Substitutions in a minibinder against a Vampirovibrio arsenate reductase family protein

The target was an arsenate reductase family protein from Vampirovibrio.

Target sequence: MTLRFYGKKNCVTCQKAKAFLESQNVAFEELPIETQPPTAEILARLVDEANVKASLNSRSAIYKAKNLGQNLPDKSTALQLMLTDPNLIKRPVIMNDQGALYQGFDEASLKAFLRQS

Starting binder sequence: NLELRMAEARLRTLYSAGEIVEERIDEIEYLGVTLENKDENAILHIMMAELRRQKKETRKVINRLKAQ

All structures and changes in binding described here were computed, and none was checked by experiment.

The first variant carried E22→T in the binder's first helix. E22 had rested against target N10 and C11, hydrogen-bonded to the backbone of V12 and formed a salt bridge with R91. The substitution was predicted to impair binding. Threonine only grazed target K8 and N10, and the binder shifted, with Y15 moving from target V12 and K16 to Q15. A short, neutral side chain probably could not replace the reach and charge of glutamate.

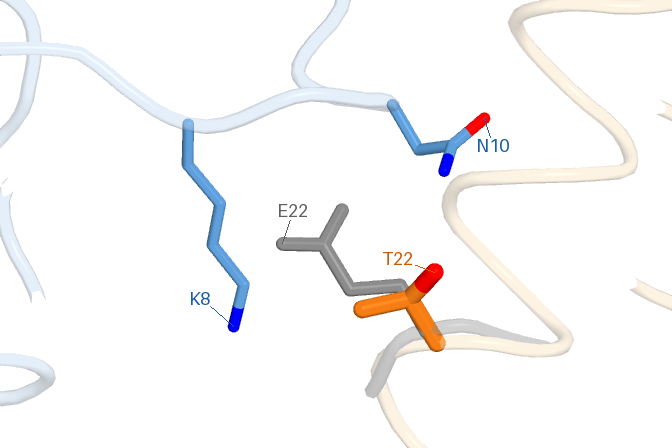
E22→T near target K8 and N10, with the old binder overlaid on the new pose and the old side chain in gray, the new in orange and target residues in blue. The close-ups each come from a single predicted structure, whose polar contacts are dashed; the description keeps to bonds found in a majority of the models.

Y15→V + E19→V altered two residues of the same helix that lay against target V12, with Y15 also touching K16. The pair was predicted to be tolerated, without clear gain, and the starting design remained the current lead. V15 scarcely reached the target, whereas V19 met target V12 and R59, and binder E23 settled against that arginine. These contacts may have offset the loss of the ring.

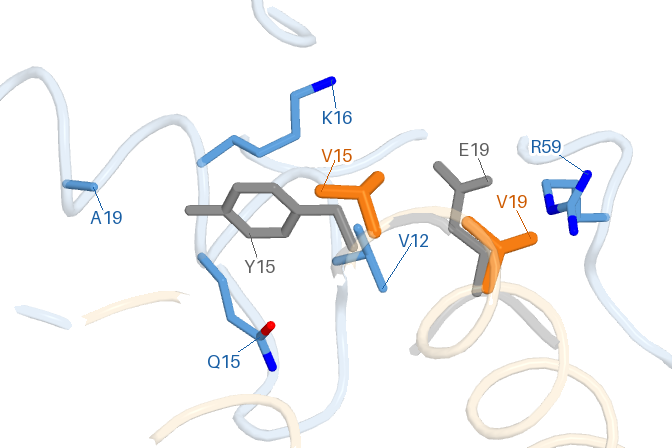
Y15→V + E19→V with target V12, Q15, K16, A19 and R59.

E22→S + I25→Q replaced the glutamate bridging to target R91 and an isoleucine that brushed target N10. This variant was less likely to bind, by the model. S22 made only marginal contact with target K8 and N10, Q25 had no stable partner, and binder E23 and D26 lost their links to target K64 and A61, respectively. Loss of the glutamate was the likelier cause, although the substitutions were made together.

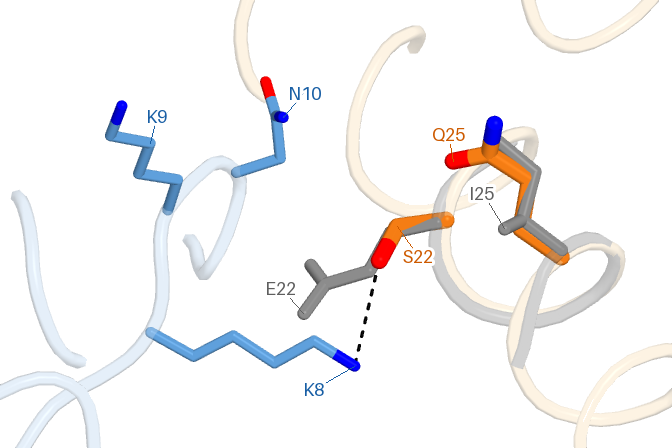
E22→S + I25→Q near target K8, K9 and N10, with the old binder overlaid on the new pose.

In D26→S + R59→Q, the binder's aspartate had paired with target K8 and hydrogen-bonded to the backbone of A61, while its arginine, in the second helix, had lain on target A19. The combination was expected to hurt binding severely, and no reliable complex was obtained. Removing a carboxylate from a basic part of the target was a plausible cause, but the two effects could not be separated.

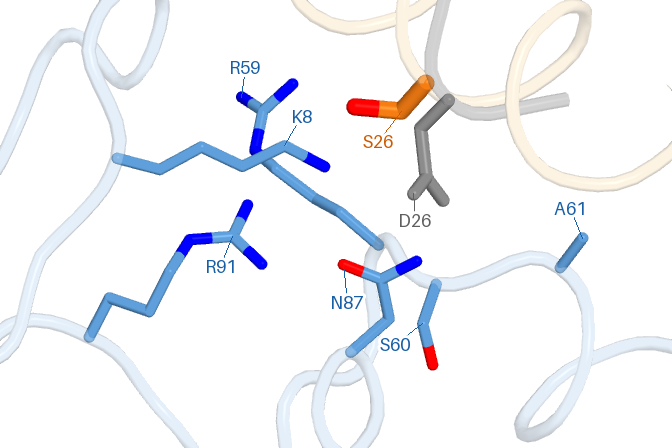
D26→S with target K8, R59, S60, A61, N87 and R91.

E22→K reversed the charge of the binder residue lying between target R91 and the backbone of V12. It was predicted to be highly damaging, and the model could not place the binder with confidence. Lysine would be expected to repel the arginine and could not accept a hydrogen bond from the backbone.

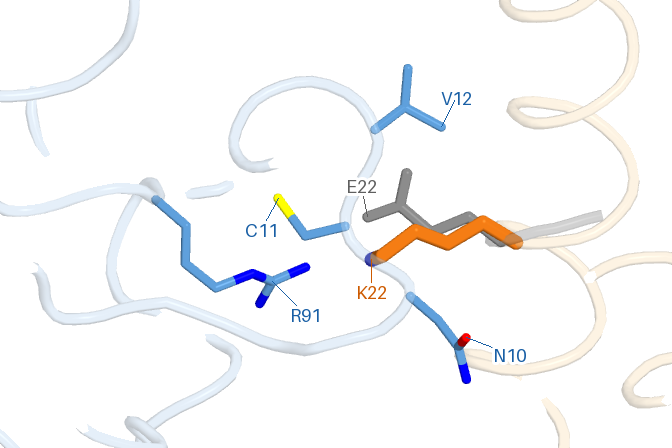
E22→K, overlaid on the earlier design's pose, with target N10, C11, V12 and R91.

M48→V changed a residue of the second helix that leaned on target N10. The variant was far inferior by the score and had no dependable pose. Valine is shorter, branches close to the backbone and suits helices less well, so it may have lost contact with N10 or disturbed the binder itself.

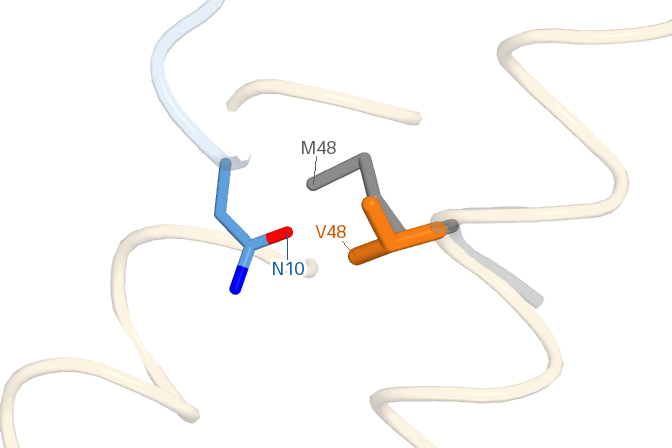
M48→V beside target N10.

R52→L, one turn along that helix, replaced an arginine that hydrogen-bonded to target N10 but also pressed against the positively charged K9. The substitution was predicted to improve binding, and the variant became the current lead. Leucine lay against target Q15 instead. Relief of the repulsion from K9, together with this new packing, probably outweighed the lost hydrogen bond.

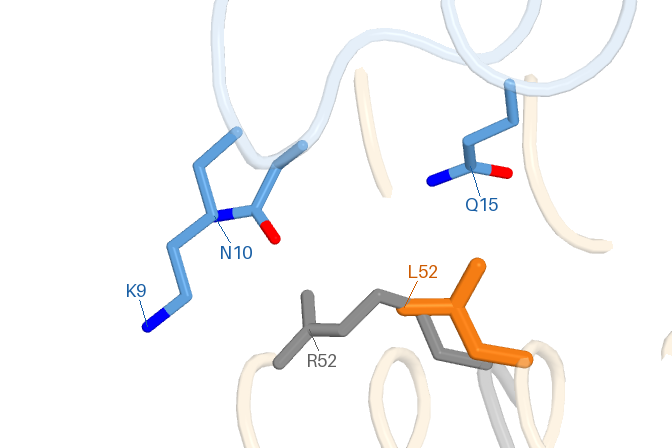
R52→L with target K9, N10 and Q15.

E22→H + E29→N removed two acidic residues from the new lead. E22 had engaged target N10 to V12 and R91, and E29 had paired with target K8 while lying near the like-charged E34. The variant was much less likely to bind, by the model, and its placement was uncertain. Any relief near E34 was apparently too small to make up for the lost salt bridges.

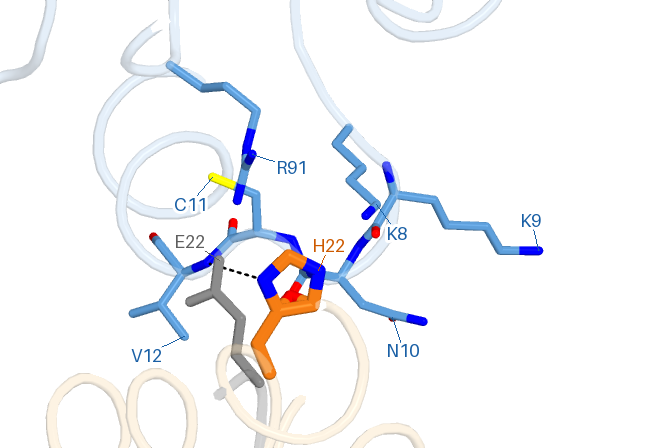
E22→H with target K8, K9, N10, C11, V12 and R91.

Y15→A removed the binder's ring from target V12 and K16. This was predicted to impair binding greatly. Alanine hardly touched either residue, suggesting that it left this edge of the interface unsupported. The contacts did not fully explain the result, since valine had made equally little contact and was tolerated, though alongside E19→V.

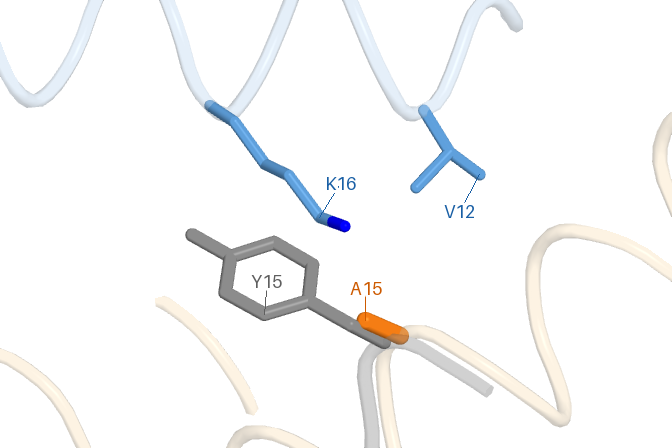
Y15→A with target V12 and K16.

K55→I + R59→V changed two basic residues in the second helix, which had hydrogen-bonded to target Q15 and rested on target A19, respectively. The pair was predicted to be advantageous and joined L52 in the current lead. I55 had no persistent contact and V59 only skimmed A19, so the contacts offered no explanation. Less positive charge near a basic surface may have helped, but neither substitution was tested alone.

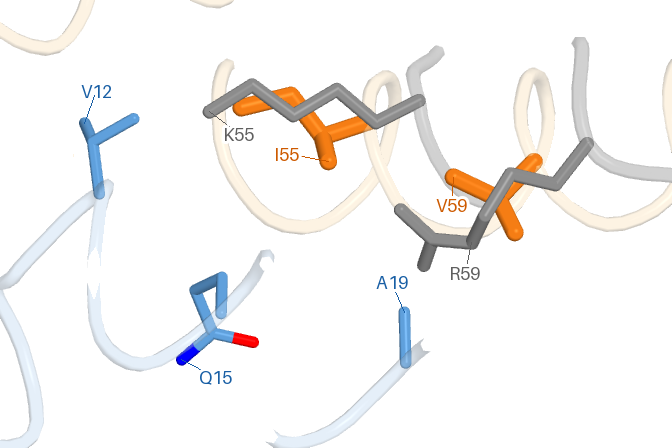
K55→I + R59→V with target V12, Q15 and A19.

L31→E affected a binder position with no lasting contact with the target. Predicted binding was essentially unchanged, and the substitution was not kept. The glutamate also stayed clear of the target, as expected for a site outside the interface. Binder E27 gained a salt bridge with target K64, to no evident benefit.

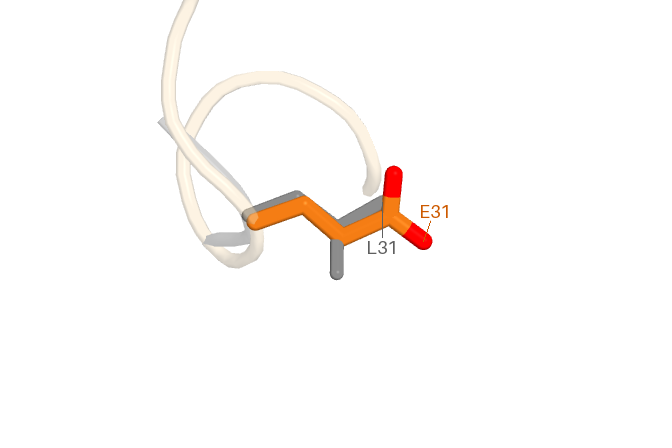
L31→E, with no target residue near enough to be drawn.

Y15→H + E23→K replaced the tyrosine on target V12 and K16 and a glutamate paired with target R59 and K64. The variant was inferior by the score. Histidine preserved the packing, but K23 brought a positive charge close to target K64, and binder D26 exchanged its hydrogen bonds to target A61 and N87 for a salt bridge with R91. The charge reversal seemed the more probable cause.

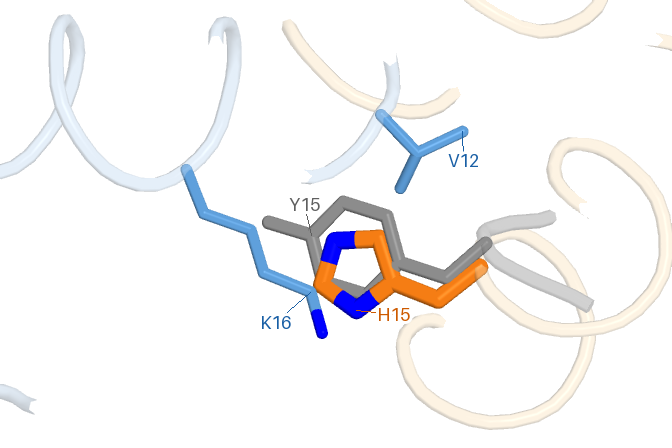
Y15→H with target V12 and K16.

E22→L put a hydrophobic side chain in place of the glutamate linked to target V12 and R91. It was expected to hurt binding badly. Leucine still lay on target N10 and C11, but the polar links were gone, and binder D26 lost its hydrogen bonds to target A61 and N87. Packing alone appeared insufficient at this site.

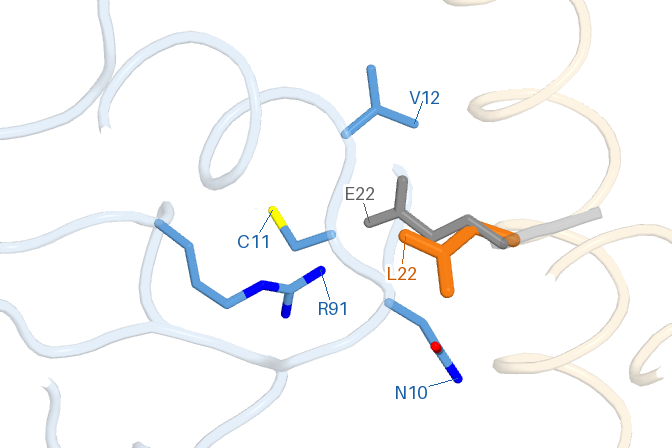
E22→L with target N10, C11, V12 and R91.

E22→M exchanged the same glutamate, with its backbone hydrogen bond and salt bridge, for a flexible, uncharged chain. The substitution was predicted to be very damaging. Methionine kept the contact with target N10 and C11, and nothing changed elsewhere, which pointed more directly to the missing carboxylate.

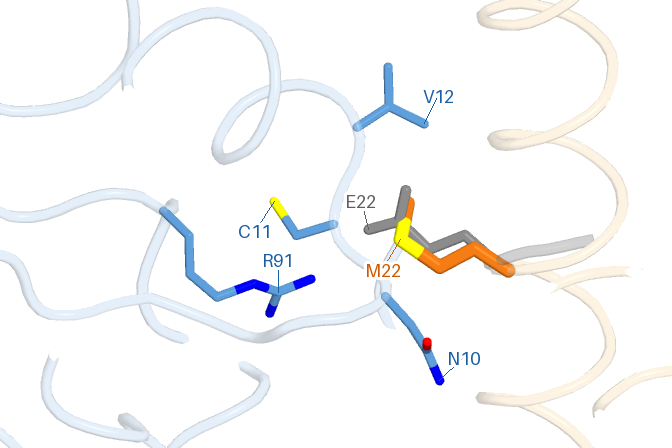
E22→M with target N10, C11, V12 and R91.

E22→S, now made alone, shortened the side chain that had spanned target N10, C11, V12 and R91. It was predicted to impair binding, though less severely than leucine or methionine. Serine touched only N10. A small hydroxyl group might leave room for water to reach the polar groups that a larger nonpolar side chain would cover.

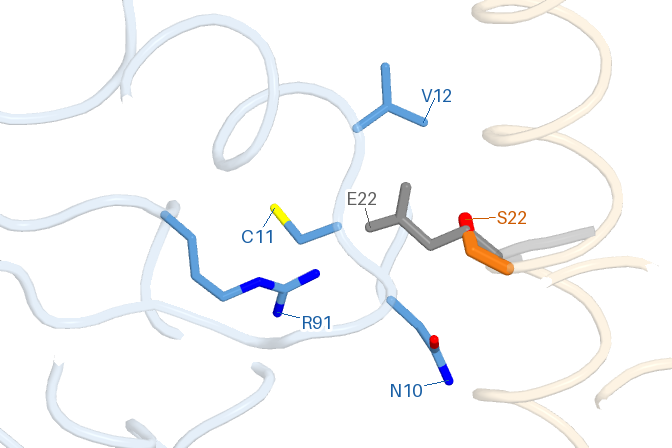
E22→S with target N10, C11, V12 and R91.

E23→A + Y30→L removed the binder's salt bridges to target R59 and K64 and the ring that covered target A61, I62 and A65. This variant was less likely to bind, by the model. A23 just brushed the arginine and L30 reached only A61, while binder D26 again traded target A61 and N87 for R91. Lost charge pairing and reduced hydrophobic coverage could both have contributed.

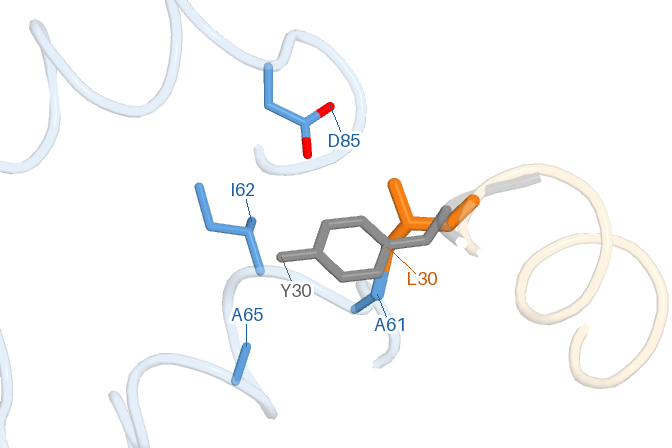
Y30→L with target A61, I62, A65 and D85.

D26→E + Y30→E lengthened the aspartate hydrogen-bonded to target A61 and N87 and replaced the tyrosine on A61, I62 and A65. The pair was expected to hurt binding. E26 paired with target K8 and R91, and E30 took over the hydrogen bonds to A61 and N87. However, E30 approached the acidic target D85 and left I62 and A65 uncovered, and binder E23 lost its bridge to target R59. The new polar contacts apparently did not repay these costs.

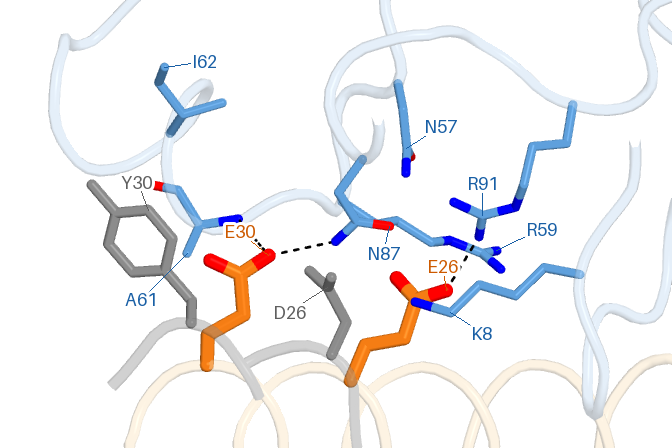
D26→E + Y30→E with target K8, N57, R59, A61, I62, N87 and R91.

E22→F introduced an aromatic ring where the glutamate had bonded to target R91 and the V12 backbone. The variant was far inferior by the score. Phenylalanine lay against target K8, N10 and C11 but formed neither polar link, again suggesting that extra contact area could not replace the carboxylate.

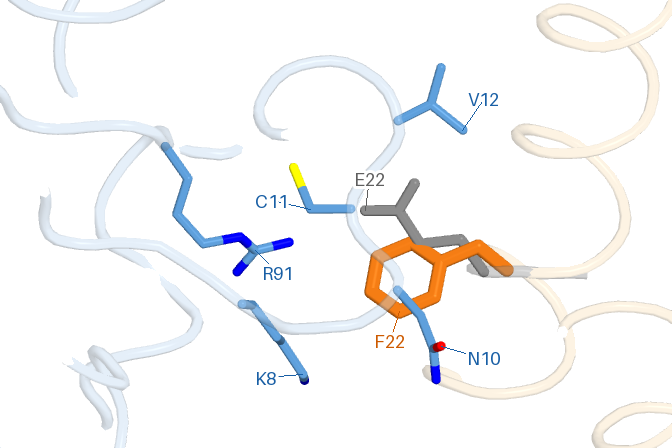
E22→F with target K8, N10, C11, V12 and R91.

Y15→N placed a small amide where the ring had rested on target V12 and K16. It was predicted to improve binding markedly, and the variant became the current lead. Asparagine hydrogen-bonded to K16, and binder L11 now lay against that lysine. Binder E19 moved from target V12 to R59, and D26 gained contact with target S60. The hydrogen bond, which alanine and valine could not offer and histidine had not formed, may have helped the helix settle more closely.

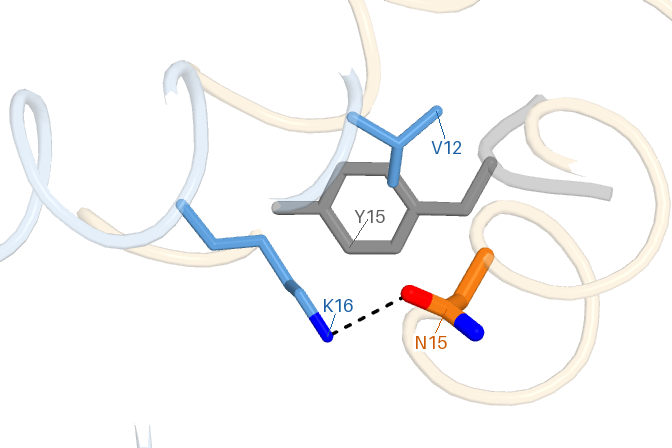
Y15→N with target V12 and K16.

This last variant, carrying Y15→N + R52→L + K55→I + R59→V, was the best overall. It had a confidently modelled interface and was predicted to bind far better than the starting design.

Final binder sequence: NLELRMAEARLRTLNSAGEIVEERIDEIEYLGVTLENKDENAILHIMMAELLRQIKETVKVINRLKAQ

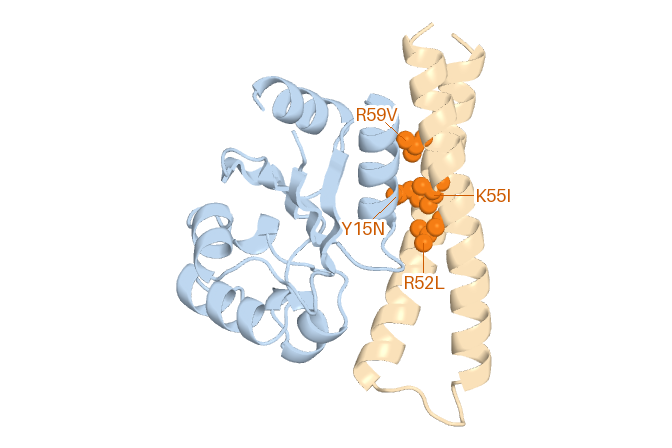
The final complex, with the target in pale blue, the binder in pale orange and side chains that differ from the start as orange spheres.

The predictions favored an acidic first helix facing the target's basic residues. Binder position 22 called most clearly for glutamate, which reached both R91 and the V12 backbone. Every replacement there fared worse, with basic or bulky residues costing more than small polar ones. Position 15 was best served by asparagine bonded to target K16. The model also favored keeping E23 opposite target K64, D26 between K8, A61 and N87, E29 near K8, and the Y30 ring over A61, I62 and A65, although these positions were changed only in pairs.

On the second helix, the predictions favored methionine at 48 against target N10, leucine at 52 and, as a pair, isoleucine at 55 and valine at 59. In the final model, the last three covered target V12, Q15, K16, A19 and F20. Positive charge had a place opposite acidic residues, where binder K56 and K66 paired with target E22 and E107. The features to avoid, by the model, were positive charge near target K9, K64 or R91, alanine at binder position 15, valine at 48, and any loss of the carboxylate at 22.